Researcher: The surface this nanobody covers is a short helix, the loop after it and a strand, on a CASTOR ACT domain-containing protein from Sporidiobolaceae.

The target is: MATLDLSNPALELSFLPTQLSVIQLAPSRAIPPKLVEAVTSAGPDDFVSITRCPDEISVILATTLLDELYPPTAKEQPVESLGPWVAVKVKGPMDLSLTGILHELSRPLKTASVPIFASSTWNTDYVLIEERHKGAGRAALEEAGWKFAA

The starting nanobody is: QVQLVESGGGLVQAGGSLRLSCAASGRDLGNYIMGWFRQAPGKEREIVGAISPSGSETYYADSVRGRVTISRDYAQNTVYLQMNSLKPEDTAVYYCAAKKRTRPGYGTDPDAYDYWGQGTQVTVSS

The predicted pose of the binder on its target:
Amino acid sequence: MATLDLSNPALELSFLPTQLSVIQLAPSRAIPPKLVEAVTSAGPDDFVSITRCPDEISVILATTLLDELYPPTAKEQPVESLGPWVAVKVKGPMDLSLTGILHELSRPLKTASVPIFASSTWNTDYVLIEERHKGAGRAALEEAGWKFAA
Amino acid sequence: QVQLVESGGGLVQAGGSLRLSCAASGRDLGNYIMGWFRQAPGKEREIVGAISPSGSETYYADSVRGRVTISRDYAQNTVYLQMNSLKPEDTAVYYCAAKKRTRPGYGTDPDAYDYWGQGTQVTVSS
Repeated sequence: MATLDLSNPALELSFLPTQLSVIQLAPSRAIPPKLVEAVTSAGPDDFVSITRCPDEISVILATTLLDELYPPTAKEQPVESLGPWVAVKVKGPMDLSLTGILHELSRPLKTASVPIFASSTWNTDYVLIEERHKGAGRAALEEAGWKFAA
Repeated sequence: QVQLVESGGGLVQAGGSLRLSCAASGRDLGNYIMGWFRQAPGKEREIVGAISPSGSETYYADSVRGRVTISRDYAQNTVYLQMNSLKPEDTAVYYCAAKKRTRPGYGTDPDAYDYWGQGTQVTVSS
């Protein structure tokens, strides 16, 4: 079993600054225009993801955008909603020889009873952890040998 | 399991102020809509206001708009209702309530709320 070399600079971790939510929409549901606009006009530090699957639409978005789309007075709400989360970003880019990154990230978090939501992109992985667990999650990852950016 | 406990009620003269607190235990309610409701004797329970999970969106009933503010302290799992310029018509039992975002219904509808506190009495004298 190959073990990741956590001194590799591509494996450096950082927290994204934006508090995130993960929501589920019904697969037949129209995607709100403001959500589409968030994807097309996002800044370099924003994280927005819309994934259409056969059985659902899964969305990761800023929690403040979620509240704007679905204020307390709104009748419609997402089917499911989780958050608030903070994203742990693996620096990347990912070399295909770097196997088991999500496994090695998730193991110390599981041991610390920190639930996760994972999101992979072309270049890297993101692991979302609940905001209330940010400190415990960071400590667990550091104890396991992961390094966070300053 | 989940408990909401209101405090801060009491007797106050018209024009005065009170700050109500709602401490939650048994569950982190940070992803819930939190609402304040009130019920005067012989009347239906009515919305006072609601606050979104992030705190960025609020609603206030017309009868209290401009006189109340809802805020949240996520570290203490607590929600507040600051009431100013109180009137005798504000006399009621005030209830804190929590609604899971995904539960059907409006955040202004008491029937849409999952958890309720026991209430705290506010009495505004002339």

Modeller: Every structure and effect on binding here is a computed estimate, presumably reasonable but not measured. Numbering runs sequentially along each chain, without an antibody scheme.

Researcher: The first trial gives the binder asparagine in place of Ser54 in CDR2 and histidine in place of Thr108 in CDR3. Ser54 touches target Thr63 and hydrogen-bonds to Asp67; Thr108 grazes target Pro72 and Thr73. Is binding worse?

Modeller: Yes, it is predicted to be far worse, with no reliable pose. Asparagine may crowd target Asp67, but the edits cannot be separated.

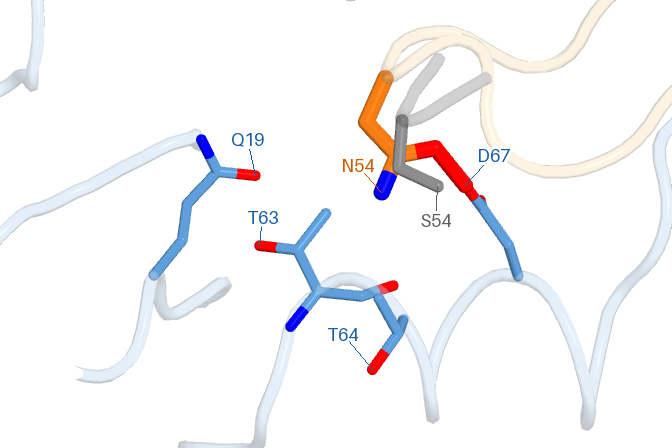
Asparagine (orange) in place of Ser54 (gray), with target Thr63 and Asp67 (blue). Only one of the repeated predictions is pictured each time, with dashes for its possible hydrogen bonds; the text goes by what most predictions agree on, which may be fewer bonds.

Researcher: Does threonine in place of Tyr59, which rests against target Thr73 from CDR2, improve or spoil binding?

Modeller: It improves predicted binding, so this becomes the baseline, the design that later edits build on. Threonine keeps that contact; the contacts alone do not explain the gain.

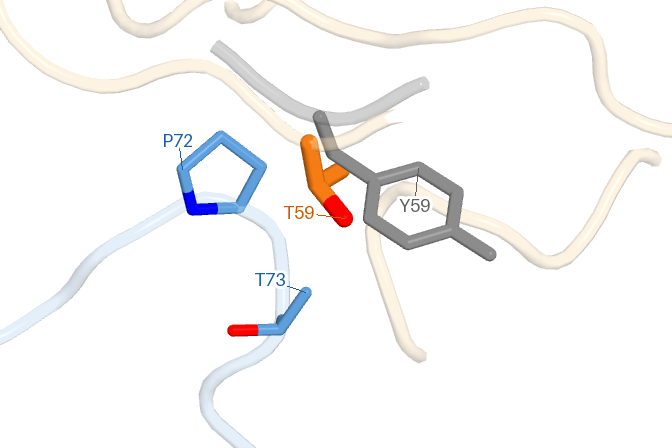
Threonine in place of Tyr59, with target Pro72 and Thr73.

Researcher: CDR3's Tyr106 lies against target Thr73, Ala74 and Lys75. Where does glutamine in its place stand?

Modeller: Ahead of the baseline in the predictions, and it is kept. Glutamine loses target Ala74, retains the other contacts and hydrogen-bonds to Thr73's backbone. Its flexible amide probably suits this loop better than a ring.

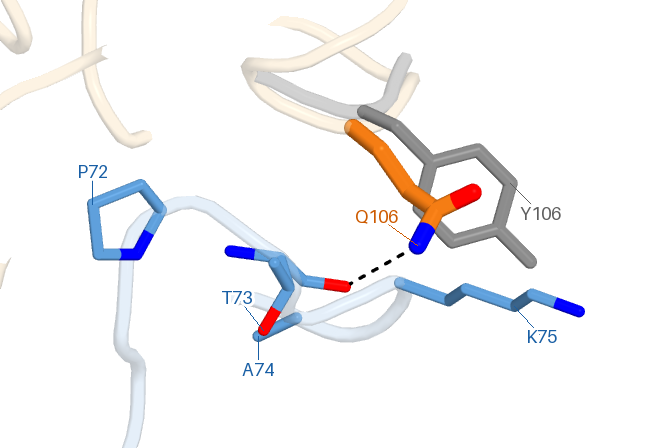
Glutamine in place of Tyr106, with target Thr73, Ala74 and Lys75.

Researcher: Take valine in place of Ser54, which bonds to target Asp67, and threonine in place of Glu57, which touches target Asp67, Glu68 and Pro71. A weaker or stronger partner?

Modeller: Much weaker, as modelled. Valine touches target Asp67 without either of serine's hydrogen bonds, while threonine meets target Pro71 and Pro72. Binder Ser56 gains a bond to the aspartate, apparently not enough to compensate. Either edit could be responsible.

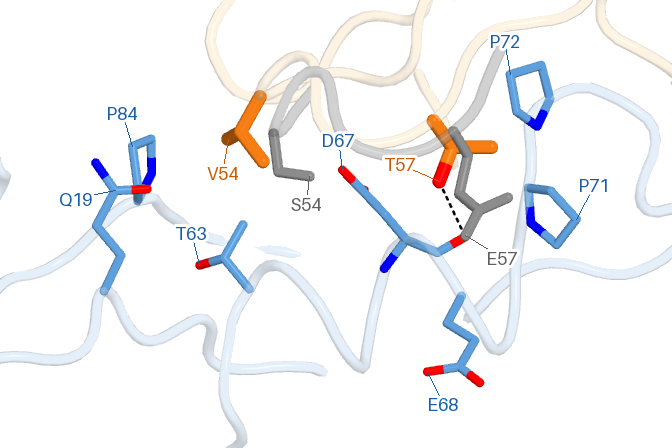
Valine in place of Ser54 and threonine in place of Glu57, with target Asp67, Glu68 and Pro71.

Researcher: Is binding worse with just alanine in place of Ser54, removing the hydroxyl that bonds to target Asp67?

Modeller: No, it is predicted to be about the same, and serine stays. Alanine keeps the backbone bond to that aspartate, and binder Gly55 and Ser56 add bonds to it. The hydroxyl seems dispensable if the residue stays small.

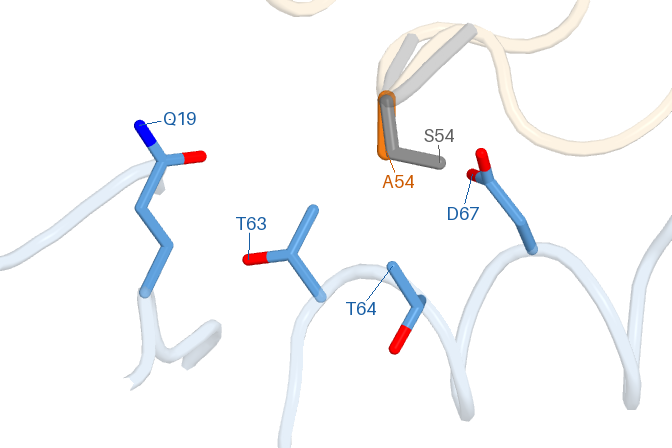
Alanine in place of Ser54, with target Thr63 and Asp67.

Researcher: Next come glycine in place of Ala50, which skims target Pro72, and histidine in place of Arg101. That CDR3 arginine touches target Leu66 and Pro78, forms a salt bridge with Asp67 and bonds to Tyr70's backbone. Do they help or spoil binding?

Modeller: They spoil predicted binding badly, leaving no trustworthy pose. Histidine may fit arginine's site poorly, or glycine may loosen CDR2.

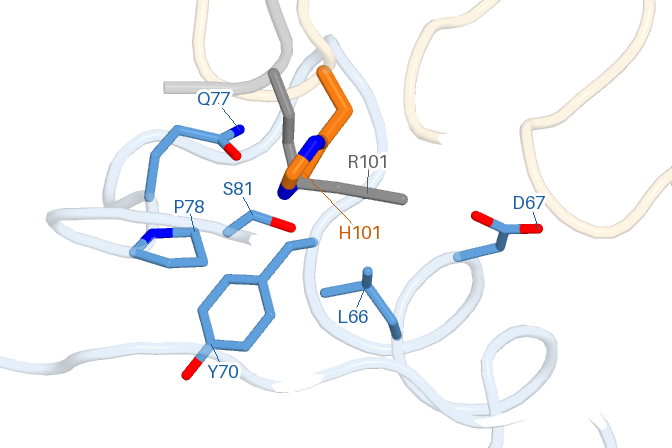
Histidine in place of Arg101, with target Leu66, Asp67, Tyr70 and Pro78.

Researcher: CDR1's Asn31 bonds to the backbone of target Ser81; CDR2's Ser52 bonds to target Asp67 and touches Pro72. Where do tyrosine in place of Asn31 and arginine in place of Ser52 leave the design?

Modeller: Far behind the baseline, by prediction, with its placement uncertain. Both put bulk where a small polar residue makes a hydrogen bond, so either might disrupt the fit.

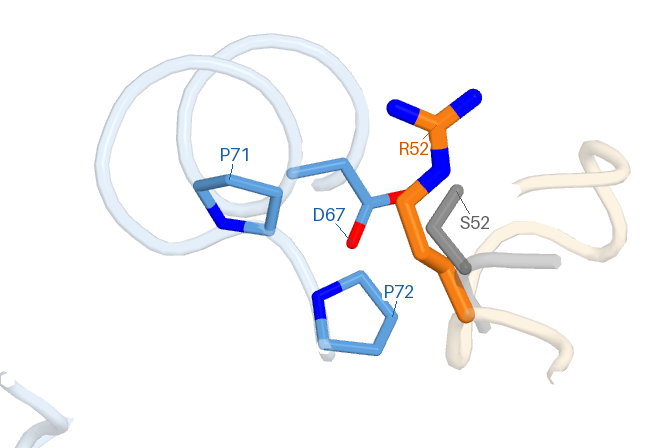
Arginine in place of Ser52, with target Asp67 and Pro72.

Researcher: Consider valine in place of Pro53, which hardly reaches target Asp67, and isoleucine in place of Arg101, that aspartate's salt-bridge partner. Weaker or stronger?

Modeller: Stronger, the predictions suggest, and both are kept. Valine has the backbone NH that proline lacks and donates a hydrogen bond to target Asp67. Isoleucine settles against target Leu66, Tyr70 and Pro78, a plausible hydrophobic match. Binder Asn31 also gains contacts with target Ser81 and Leu82. The salt bridge appears dispensable here, though neither edit can take sole credit.

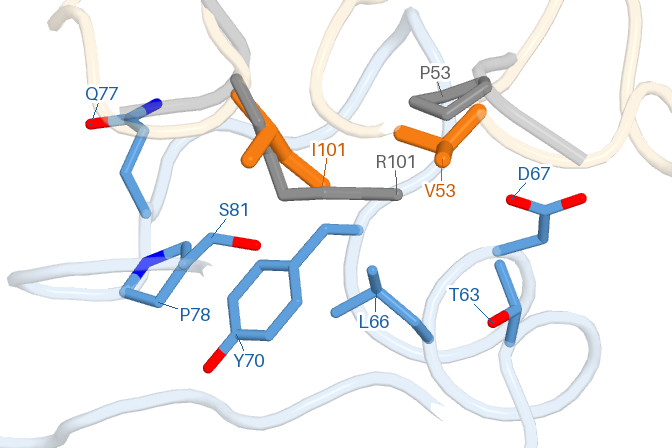
Isoleucine in place of Arg101 and valine in place of Pro53, with target Leu66, Asp67, Tyr70 and Pro78.

Researcher: Is binding worse with only leucine in place of Ser52, which contacts target Asp67 and Pro72?

Modeller: Yes, far worse, as computed. Leucine touches both but cannot replace serine's hydrogen bond, and binder Gly55 loses its bond to the aspartate too. This position probably needs a small, polar side chain.

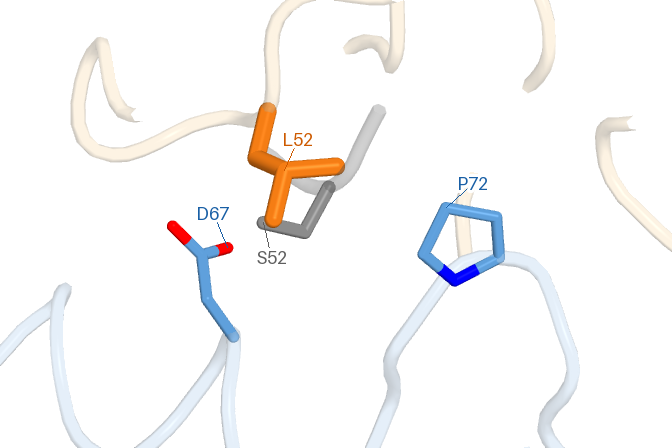
Leucine in place of Ser52, with target Asp67 and Pro72.

Researcher: Binder Val53 bonds to target Asp67, and binder Gln106 to target Thr73. Does restoring proline in place of Val53 and tyrosine in place of Gln106 improve or spoil things?

Modeller: It greatly spoils modelled binding. Both bonds disappear, as does binder Gly55's bond to target Asp67, although tyrosine regains target Ala74. The lost bonds probably matter, in unknown shares.

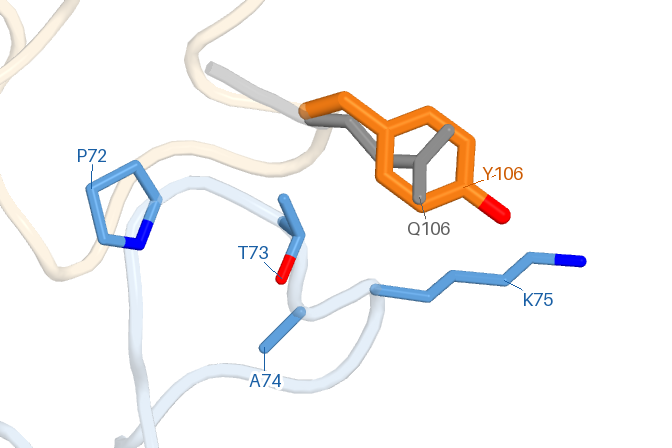
Tyrosine in place of Gln106, with target Thr73, Ala74 and Lys75.

Researcher: Now arginine in place of Ser54, beside target Thr63 and Asp67, comes with serine in place of Gly105, which brushes target Ala74 and Gln77. Where does that stand?

Modeller: Behind the baseline in predicted binding. Arginine bonds to target Gln19 and keeps the backbone bond to Asp67, but not the side-chain one. The new serine scarcely touches the target. Bulk at binder position 54 may be the cost.

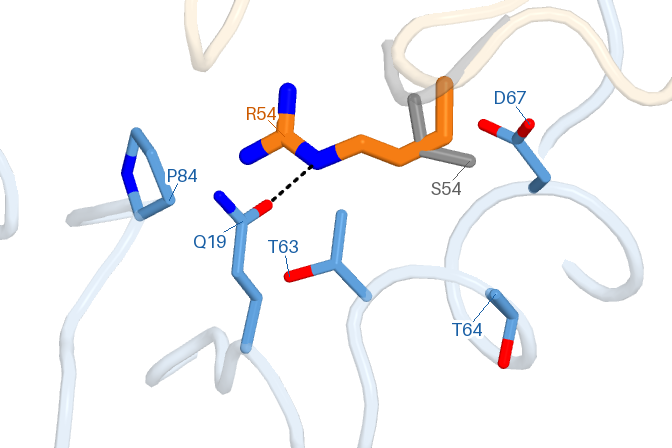
Arginine in place of Ser54, with target Gln19, Thr63 and Asp67.

Researcher: What of arginine in place of Glu57, which lies against target Asp67 and Pro71, with glycine in place of Pro104, which grazes target Gln77? Weaker or stronger?

Modeller: Weaker, by prediction, even though arginine keeps those contacts and adds a salt bridge to target Glu68. Glycine might make CDR3 too flexible, but the cause is unclear.

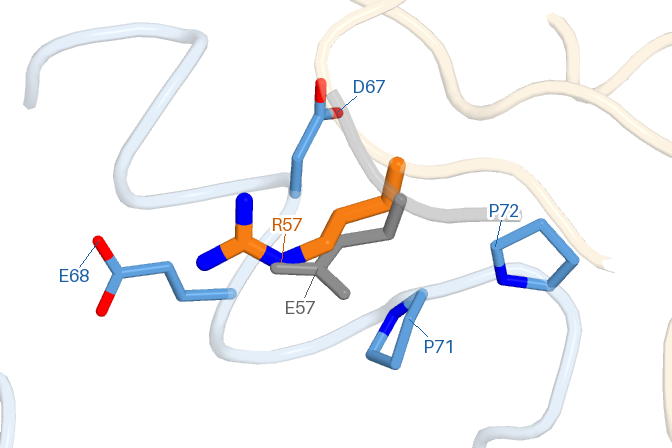
Arginine in place of Glu57, with target Asp67, Glu68 and Pro71.

Researcher: Is binding worse with aspartate in place of Glu57, the same charge beside target Asp67 and Pro71?

Modeller: Yes, it is expected to be worse. Aspartate touches target Pro71 and Pro72 but no longer Asp67, and binder Ile101 loses target Tyr70. Reach may matter, since charge alone does not suffice.

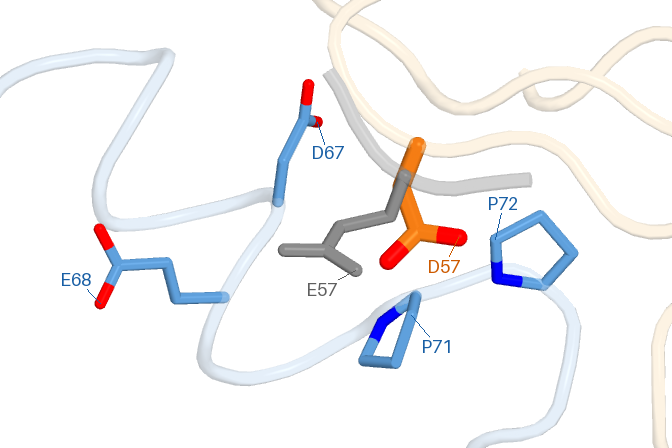
Aspartate in place of Glu57, with target Asp67, Pro71 and Pro72.

Researcher: Take leucine in place of Gly30, which skims target Gly83 and Pro84, and valine in place of Ser52, which bonds to target Asp67. Do they improve or spoil binding?

Modeller: They spoil it severely in the predictions, and no dependable pose emerges. Losing serine's hydroxyl is a likely cause, consistent with leucine at that position, though the CDR1 edit may contribute.

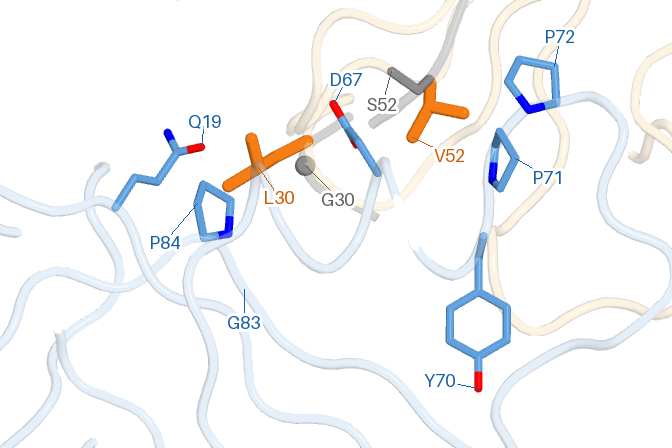
Valine in place of Ser52 and leucine in place of Gly30, overlaid on the baseline's pose, with target Asp67, Pro72, Gly83 and Pro84.

Researcher: CDR1's Asp28 forms a salt bridge with target Arg132, while CDR3's Arg103 brushes target Gln77. Where do glutamate in place of Asp28 and lysine in place of Arg103 stand?

Modeller: About level with the baseline, as computed, so neither is kept. Glutamate touches target Arg132 without the bridge, and lysine remains marginal. That bridge seems to contribute little.

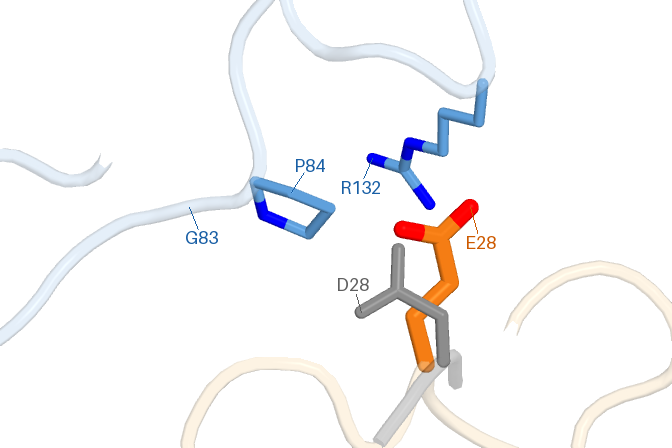
Glutamate in place of Asp28, with target Arg132.

Researcher: Consider asparagine in place of Lys99, which hardly meets target Gln77, and leucine in place of Gln106, which bonds to target Thr73. A weaker or stronger partner?

Modeller: Much weaker, as modelled, with no credible pose. Leucine cannot make glutamine's hydrogen bond, but the lysine might also support CDR3's shape.

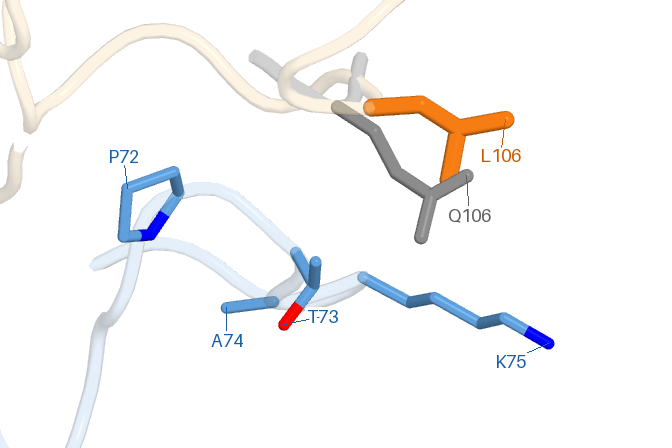
Leucine in place of Gln106, overlaid on the baseline's pose, with target Thr73 and Lys75.

Researcher: Which design is best overall?

Modeller: The one with valine in place of Pro53, threonine in place of Tyr59, isoleucine in place of Arg101 and glutamine in place of Tyr106. It is predicted to bind far better than the start, with a confidently modelled interface.

Its sequence is: QVQLVESGGGLVQAGGSLRLSCAASGRDLGNYIMGWFRQAPGKEREIVGAISVSGSETTYADSVRGRVTISRDYAQNTVYLQMNSLKPEDTAVYYCAAKKITRPGQGTDPDAYDYWGQGTQVTVSS

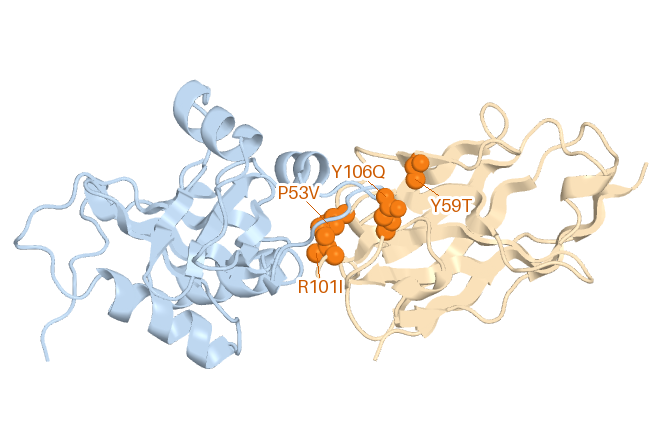
The final complex, with the target pale blue, the binder pale orange and the changed side chains as orange spheres.

Researcher: What does this target want from a binder?

Modeller: The predictions favor surrounding target Asp67 with hydrogen bonds from binder residues 52 to 56. That suggests serine at 52, an available backbone NH at 53, and serine or alanine at 54. Nearby, they prefer glutamate at 57 and threonine over tyrosine at 59.

In CDR3, they favor glutamine at 106, bonding to the backbone of target Thr73. Hydrophobic isoleucine at binder position 101 fits against target Leu66, Tyr70 and Pro78, though its advantage appears only together with binder Val53. Binder Asn31 and Thr102 hold the target's strand.

On the binder, the predictions discourage bulky or nonpolar residues at 52 and a shorter acid at 57. Less certainly, because those edits come paired, they also discourage larger residues at 54, proline at 53, histidine at 101 and leucine at 106.